Researcher: The target is a helix-turn-helix transcriptional regulator from Enterococcus faecalis: MSKNFSDSTLLKSLRLERKMSQKKLAELAGISQSALAKYEKGTRNISNELDSALSKVLNVDTLLQGQTDELMTLINQLLSYQEINNLSNKELALKIGIDEASLSRVFNGKHKPSKAVQQKFIAFLSDDGKEILMKIATKSV

The starting design is an 84-residue minibinder: SEILRELIELARYYEEYIALFIVMIEKLKEVLAATPDSEENRARRRRLIRLIRYHTKELKKTKKAFEKTKKLIEEVRLEDAANQ

The two are predicted to dock like this:
């Protein structure tokens, strides 16, 4: 899902730095290997409780650099897409599938988007199965 | 080994993102260059500069992660060969 330096990518990189399999880390953290795979893909969010367990095993302060940082990444990617494609807020909101006023409030920093809206941002940026940055980098006409 | 395979996949992930960041930053710089330095464009130009700065910082982080991953790949290859 998220392919930027998200909490999930940090988790995977820290595990691999320690030359651990998913099975081994999952055992040490007290979760199933299947659950760990979902956390590393970013399809399941790391709770504060799980962060504590994983951080102890991995010997770091925290895996949660901030869900705000992930949101900021999404917003900056949307703003970049808008600028590169010369789109108004109205045009971009139509493409994402949300109302213009909601997009404007998020862009102005007045409201934190709901999880449902964040998923629409992610889906738009990953449309047709491409990576978020690929959509930004290749969409020109 | 499975760990080696995962490290190679992670390195490819970082390498792809490095290329994409470079292209995105270049496109934003082109938009900025095409946006007149006038009072009506002042807010837009500030946003473009902020976006370029933000993505440049993220590119630097990604390059650092890529180099670290490449070092780990070599380490694991040597360990795998020594254990043959």
């Amino acid at each position: 899902m998220s392919k930027n330096f998200s909490d999930s990518t940090l988790l995977k990189s820290l595990r691999l730095e320690r030359k651990m399999s998913q099975k081994k880390l999952a055992e040490l953290a007290g979760i199933s290997q299947s659950a760990l795979a979902k956390y590393e893909k970013g399809t399941r969010n790391i709770s504060n409780e799980l962060d504590s367990a994983l951080s102890k095993v991995l010997n770091v302060d925290t895996l949660l650099q901030g869900q705000t940082d992930e949101l900021m990444t999404l917003i900056n990617q949307l703003l970049s897409y808008q600028e590169i494609n010369n789109l108004s807020n109205k045009e971009l909101a139509l493409k994402i599938g949300i109302d213009e006023a909601s997009l404007s409030r998020v862009f102005n920093g007045k409201h934190k988007p709901s999880k449902a809206v964040q998923q629409k941002f992610i889906a738009f940026l990953s449309d047709d199965g491409k990576e978020i940055l690929m959509k930004i980098a290749t969409k020109s006409v | 080994s499975e760990i080696l395979r995962e490290l190679i996949e992670l390195a490819r992930y970082y390498e792809e993102y490095i290329a994409l960041f470079i292209v995105m930053i270049e496109k934003l710089k082109e938009v900025l260059a095409a946006t007149p330095d006038s009072e009506e464009n002042r807010a837009r130009r500030r946003r473009l500069i902020r976006l370029i700065r933000y993505h440049t910082k993220e590119l630097k982080k990604t390059k650092k992660a890529f180099e670290k991953t490449k070092k780990l790949i070599e380490e694991v290859r040597l360990e795998d060969a020594a254990n043959q």

Where does it sit?

Modeller: Its first helix runs past target F5, T9 and L16 and reaches S80, I84 and L133. Its second lies along the target helix from T73 to E83, and also forms salt bridges with target E17 and K19. All structures and binding effects here are computed, and none has been checked by experiment.

Researcher: Binder Y54, in the second helix, hydrogen-bonds to target T73 and rests against N76. Would Y54F compromise the binder's hold?

Modeller: Unlikely; the predicted hold stays about the same. F54 loses the hydrogen bond but touches target M72, T73 and N76, so the ring seems to matter more than its hydroxyl. The starting design remains the running best.

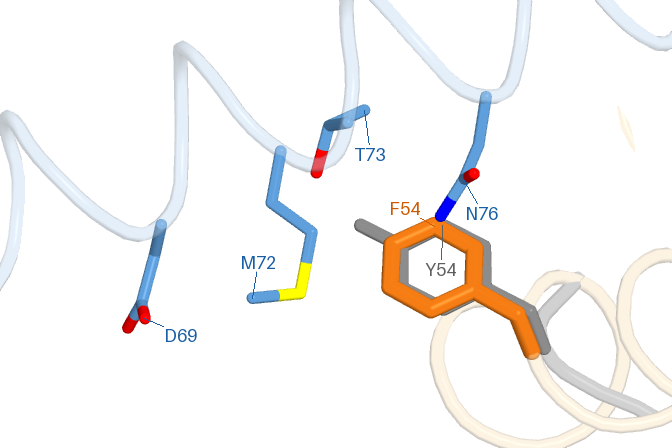
Y54F beside target M72, T73 and N76, with the old side chain gray, the new one orange and target residues blue. Each close-up shows one of several predicted models, with close polar atoms joined by dashes; a bond that most other predictions lack is treated as absent in the text.

Researcher: In the first helix, Y13 touches target T9 and L20 touches target L133. Binder E40, in the second, has no steady contact. What do Y13Q, L20F and E40A do together?

Modeller: They strengthen predicted binding, and this variant becomes the running best. Q13 hydrogen-bonds to target S8, while F20 reaches target F5, Q77, K130 and L133. Either the polar bond or the broader packing could help, but no single mutation can take the credit.

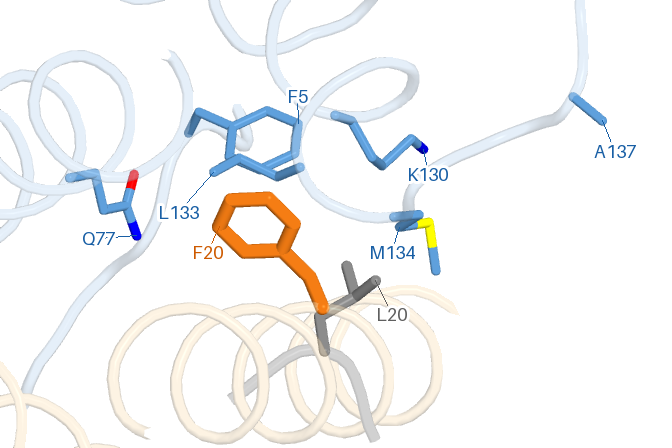
L20F with target F5, Q77, K130 and L133.

Researcher: Binder L7 touches target L16, F21 grazes target T73 and Q77, and L48 meets target E83. Are L7A, F21D and L48F likely to be harmful?

Modeller: Yes, they are predicted to be very harmful. A7 hardly reaches target L16, D21 has no steady partner, F48 stays against target E83, and the binder shifts. Stripping hydrophobic bulk from the first helix may contribute.

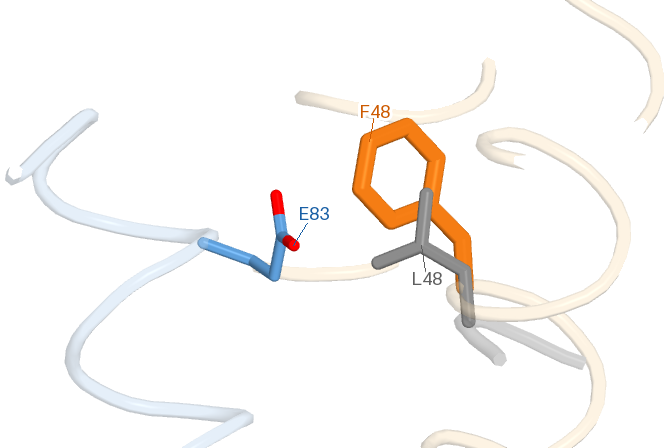
L48F beside target E83.

Researcher: Binder I3 touches target K19 and M20, Y17 touches target N4 and hydrogen-bonds to S8, and F20 lies by target F5 and L133. Would I3L, Y17Q and F20I loosen the hold?

Modeller: Unlikely; the modelled hold is about the same, and they are not kept. L3 retains target K19, Q17 only brushes the tyrosine's partners, and I20 still meets target F5, K130 and L133. That remaining packing may suffice.

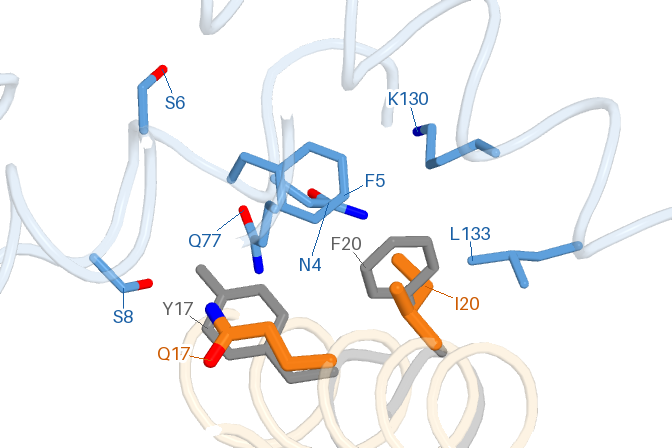
F20I and Y17Q with target N4, F5, S8 and L133.

Researcher: Binder I3 sits by target K19 and M20. E6 forms a salt bridge with target R15 and touches L16, though near the target's like-charged E40, and binder E58 grazes target T73. What do I3W, E6V and E58Q do?

Modeller: They weaken predicted binding greatly. The binder moves, with W3 and V6 both against target S13 and L16, and Q58 just reaching target Q67. The bulky tryptophan and lost salt bridge may displace this end of the helix.

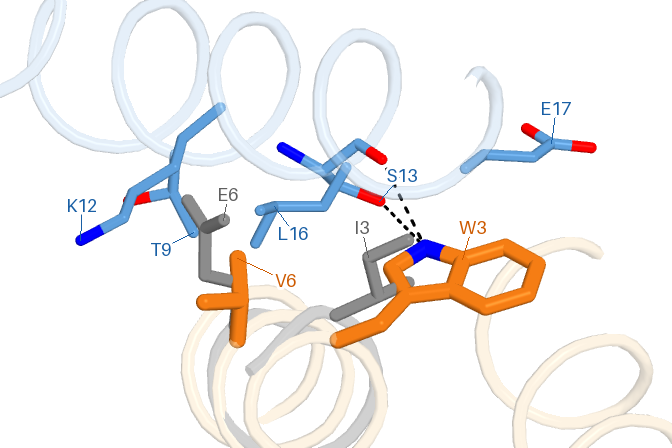
I3W and E6V with target K12, S13, L16 and E17, the old binder overlaid on the new pose.

Researcher: Binder L28, in the first helix, rests against target S80 and I84. Is L28F likely to be harmful?

Modeller: Yes, the predicted harm is large. F28 adds target E83, but the binder shifts and its F20 loses target Q77 and K130. The ring is probably too bulky to fit without moving the whole helix.

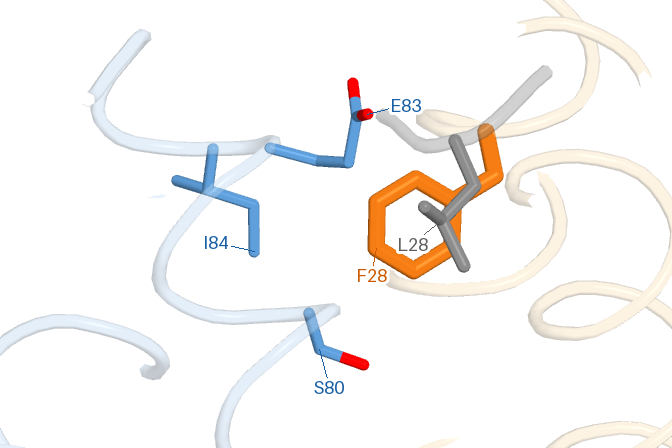
L28F with target S80, E83 and I84.

Researcher: Binder L48 lies against target E83. Would L48E compromise the hold?

Modeller: Yes, the predicted hold weakens. E48 still touches target E83, but now two negative charges sit together, so repulsion is the likely cause.

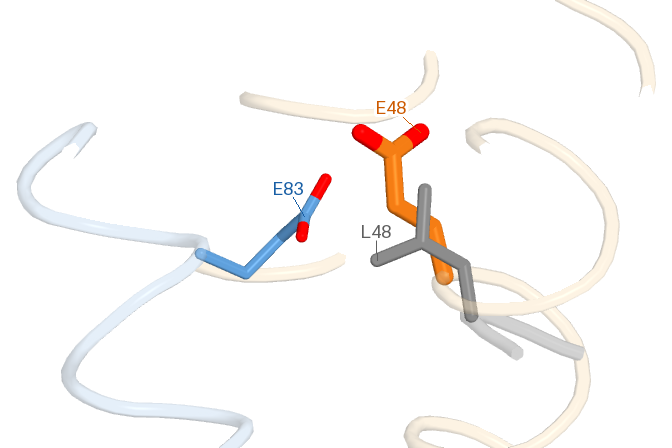
L48E beside target E83.

Researcher: Binder Y17 contacts N4 and S8 in the target's N-terminal loop. What does Y17S do?

Modeller: Nothing notable; predicted binding holds steady, and the running best stays. S17 hydrogen-bonds to target N4, suggesting that a small polar group can stand in for tyrosine here.

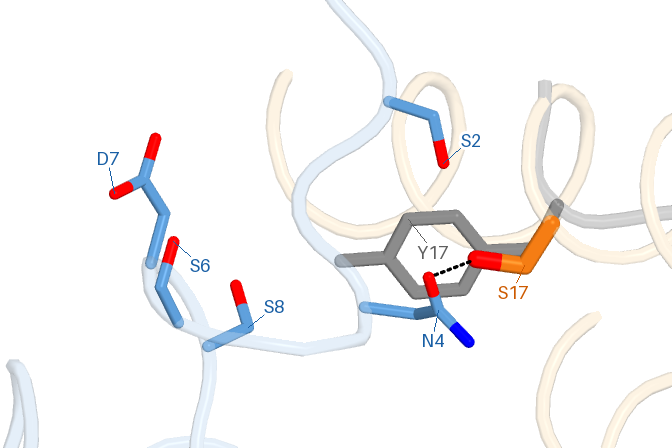
Y17S with target N4, S6, D7 and S8.

Researcher: Binder F20 touches target F5, Q77, K130 and L133. Is F20V likely to be harmful?

Modeller: No, it is predicted to be neutral, and F20 stays. V20 keeps target F5 and L133. Reaching that hydrophobic pair may matter more than having an aromatic ring.

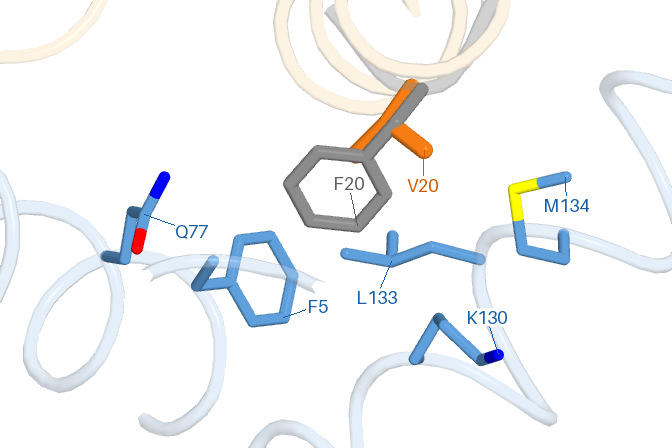
F20V with target F5, Q77, K130 and L133.

Researcher: Binder E6 pairs with target R15, E16 grazes target K130, and K27 touches target I84, L133 and M134, hydrogen-bonding to the L133 backbone. Would E6R, E16A and K27M compromise the hold?

Modeller: Yes, severely, according to the predictions. The binder shifts, R6 only skims target T9, A16 has no steady contact, and M27 keeps just target I84. Putting a positive charge near target R15 is a plausible culprit, though the mutations cannot be separated.

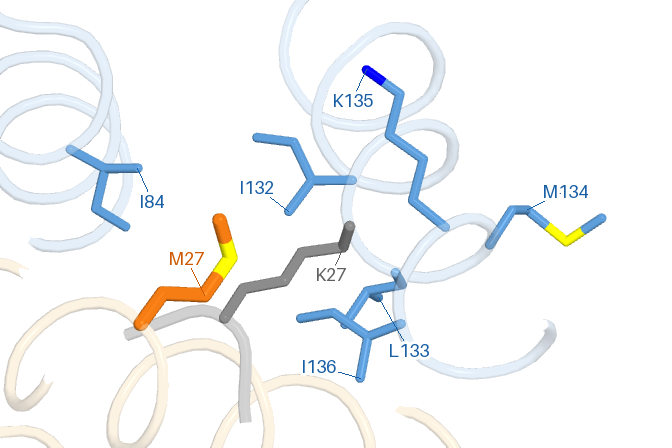
K27M with target I84, L133 and M134.

Researcher: Binder E6 bridges to target R15, Y17 bonds to target S8, and binder E30 has no steady partner. What do E6S, Y17L and E30K do?

Modeller: They weaken modelled binding. S6 touches target L16, L17 scarcely meets target F5 and Q77, and K30 stays free. Losing the polar contacts may be the cost, even though binder E2 now pairs with target R15.

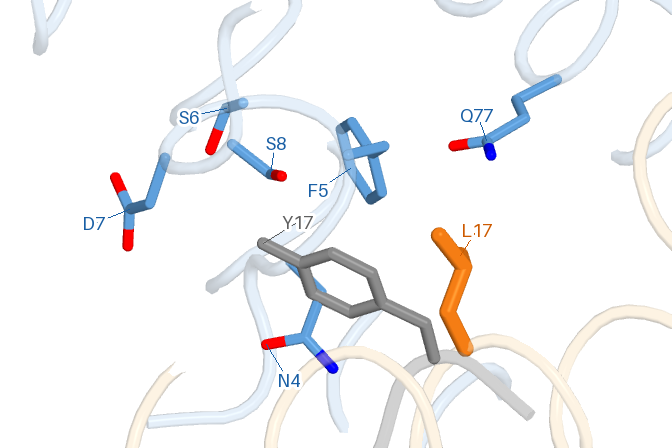
Y17L with target N4, F5, S8 and Q77.

Researcher: Binder Q13 bonds to target S8, F20 lies by target F5 and L133, and Y54 bonds to target T73. Are Q13Y, F20L and Y54F likely to be harmful?

Modeller: Yes, harm is predicted. Y13 and L20 make only glancing contacts, and F54 loses its hydrogen bonds. Since Y54F alone is neutral in the starting design, the reversions at 13 and 20 are the likelier cause.

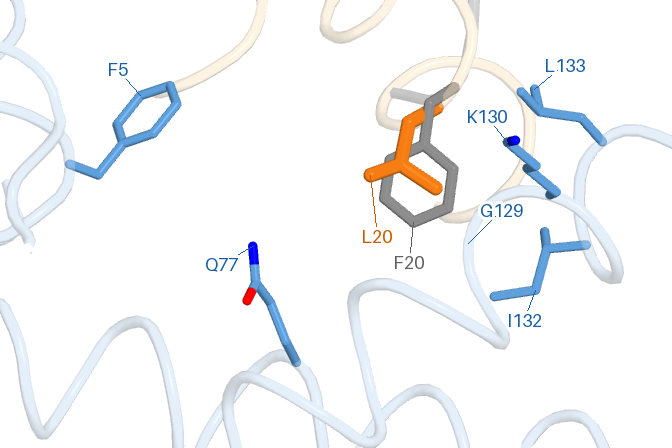
F20L with target F5, Q77, K130 and L133.

Researcher: Binder E16 only brushes target K130. Would E16Y loosen the hold?

Modeller: Yes, a looser hold is expected. Y16 reaches target K3, F5 and L133, but binder F20 loses target K130 and L133. The new ring may compete with F20 for the same surface.

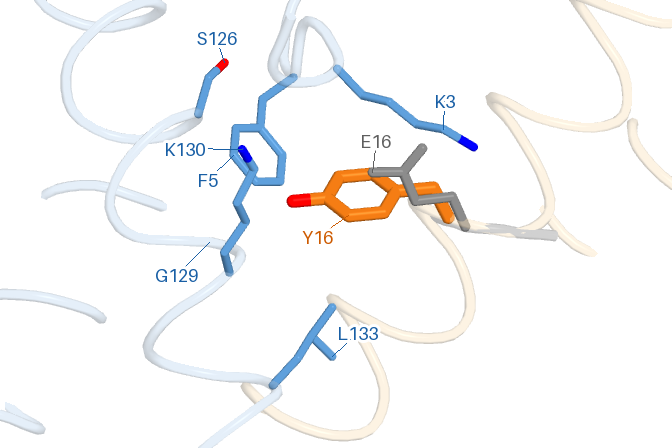
E16Y with target K3, F5, K130 and L133.

Researcher: Binder L7 touches target L16, F20 sits by target F5 and L133, and R50 hydrogen-bonds to target N76. What do L7A, F20Y and R50L do?

Modeller: They weaken predicted binding. The binder shifts, Y20 leaves its patch for target M1, A7 hardly reaches target L16, and L50 has no steady partner. Lost packing, a lost hydrogen bond or a hydroxyl in a hydrophobic spot could each contribute.

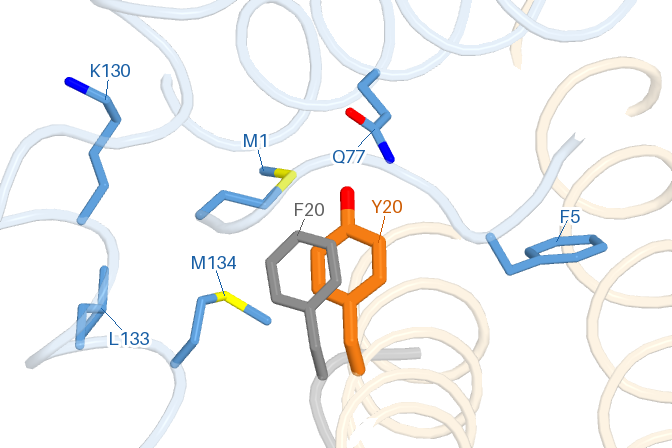
F20Y with target M1, F5, Q77 and L133.

Researcher: In the second helix, R47 bonds to target Q82 and pairs with E83, L48 touches target E83, and E75 pairs with target K19. Are R47Y, L48W and E75D likely to be harmful?

Modeller: Yes, they are predicted to be. Y47 and W48 both touch target E83, W48 with a hydrogen bond, while the shorter D75 scarcely reaches target K19. The rings probably do not make up for the lost salt bridges.

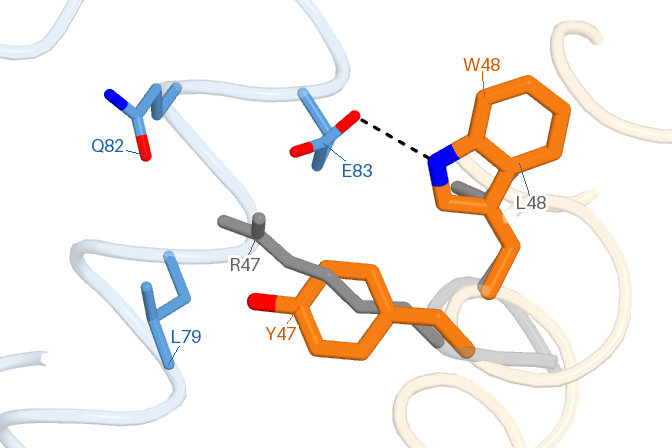
R47Y and L48W with target L79, Q82 and E83.

Researcher: Binder Y17 touches target N4 and bonds to S8. Would Y17R compromise the hold?

Modeller: Unlikely; the predicted hold tightens, and this variant becomes the running best. R17 hydrogen-bonds to target T9 and the backbone of F5 and D7, and lies against F5. Binder Q13 also gains bonds to the backbone of target N4 and F5. Arginine's reach and hydrogen-bond donors probably suit the loop's exposed carbonyls.

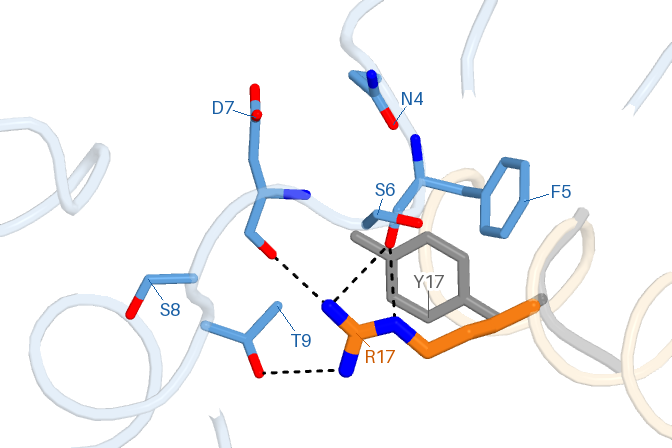
Y17R with target N4, F5, D7, S8 and T9.

Researcher: Binder K27 now rests on target I84 and I136. What does K27F do?

Modeller: It weakens predicted binding. F27 adds target I132 and K135, but farther along the helix, binder Q13 loses its bonds to target N4 and F5. The local contacts do not explain the drop; the ring may disturb the fit at the loop.

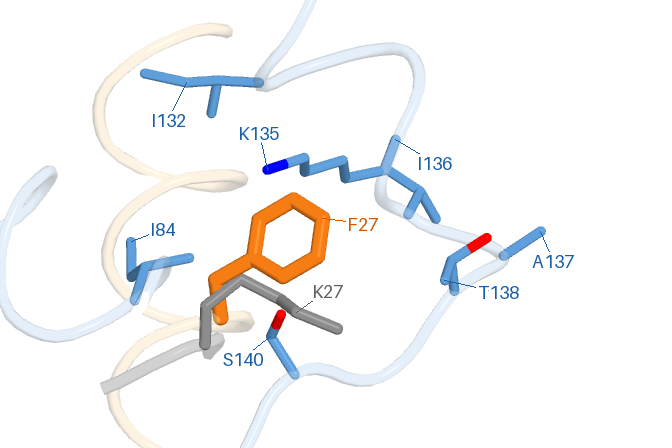
K27F with target I84, I132, K135 and I136.

Researcher: Binder Q13 bonds to the backbone of target N4, F5 and D7. Is Q13F likely to be harmful?

Modeller: Yes, binding is expected to suffer. F13 touches target K3, N4 and T9, but its side chain cannot make those bonds, and binder R17 loses its bond to target T9. Packing seems a poor substitute for this polar network.

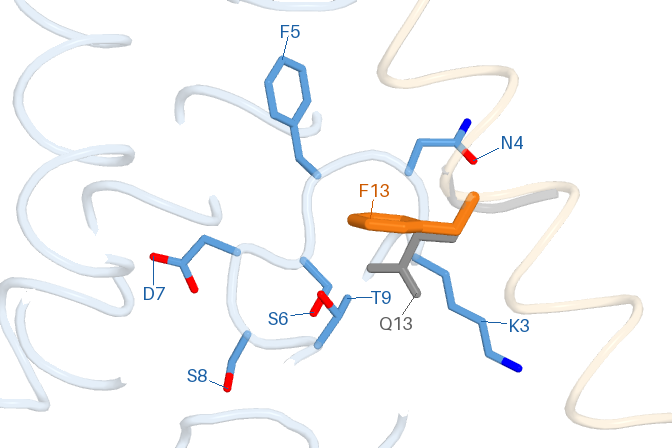
Q13F with target K3, N4, F5, D7 and T9.

Researcher: Binder Q13 holds that loop, F20 meets target F5, Q77, K130 and L133, and L51 touches target N76, L79 and S80. Would Q13Y, F20L and L51Y compromise the hold?

Modeller: Yes, the modelled hold weakens. Y13 keeps a backbone bond only to target D7, L20 touches only target F5, and Y51 meets target L79 and E83. Binder R17 also loses bonds to target D7 and T9, so a thinner loop network may share the blame with altered packing.

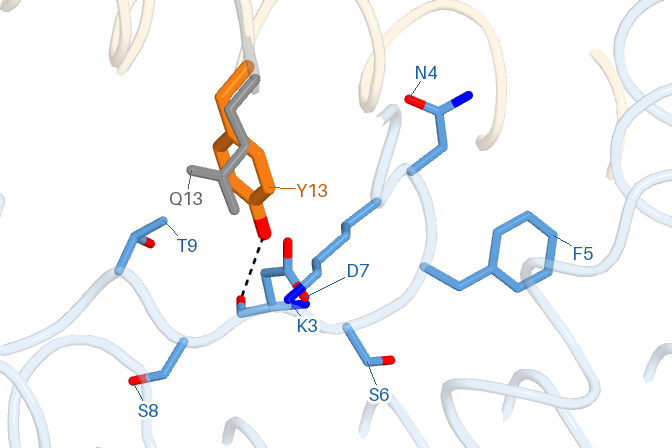
Q13Y with target N4, F5, D7 and T9.

Researcher: Which design is best overall?

Modeller: The one carrying Y13Q, Y17R, L20F and E40A. It is predicted to bind far better than the start, with a confidently modelled interface. Its sequence is: SEILRELIELARQYEERIAFFIVMIEKLKEVLAATPDSEANRARRRRLIRLIRYHTKELKKTKKAFEKTKKLIEEVRLEDAANQ

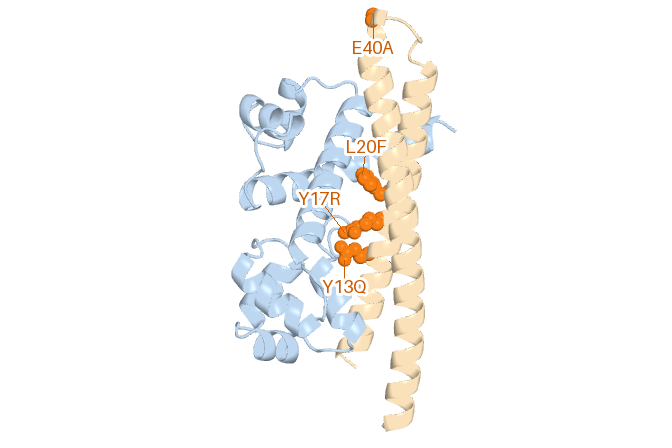
The final complex, with the target pale blue, the binder pale orange and the side chains from Y13Q, Y17R, L20F and E40A as orange spheres.

Researcher: What does this target want from a binder?

Modeller: The predictions favor long hydrogen-bond donors facing the target's N-terminal loop, with glutamine at binder position 13 and arginine at 17. At binder position 20 they favor a hydrophobic side chain that reaches both target F5 and L133. Phenylalanine, isoleucine and valine do so, while leucine and tyrosine, seen only alongside other changes, do not.

Along the target helix from T73 to I84, they favor leucine at binder positions 28 and 48 and accept either tyrosine or phenylalanine at 54. Combined mutations give less direct support for keeping binder L7, F21 and L51 for packing, R50 for its hydrogen bond, and the salt bridges from binder E6, R47 and E75 to target R15, E83 and K19, respectively.

They disfavor a negative charge beside target E83, and the aromatic replacements at binder positions 13, 16, 27 and 28. Each of those rings finds new contacts of its own while other binder residues lose theirs, so a mutation is best judged across the whole interface.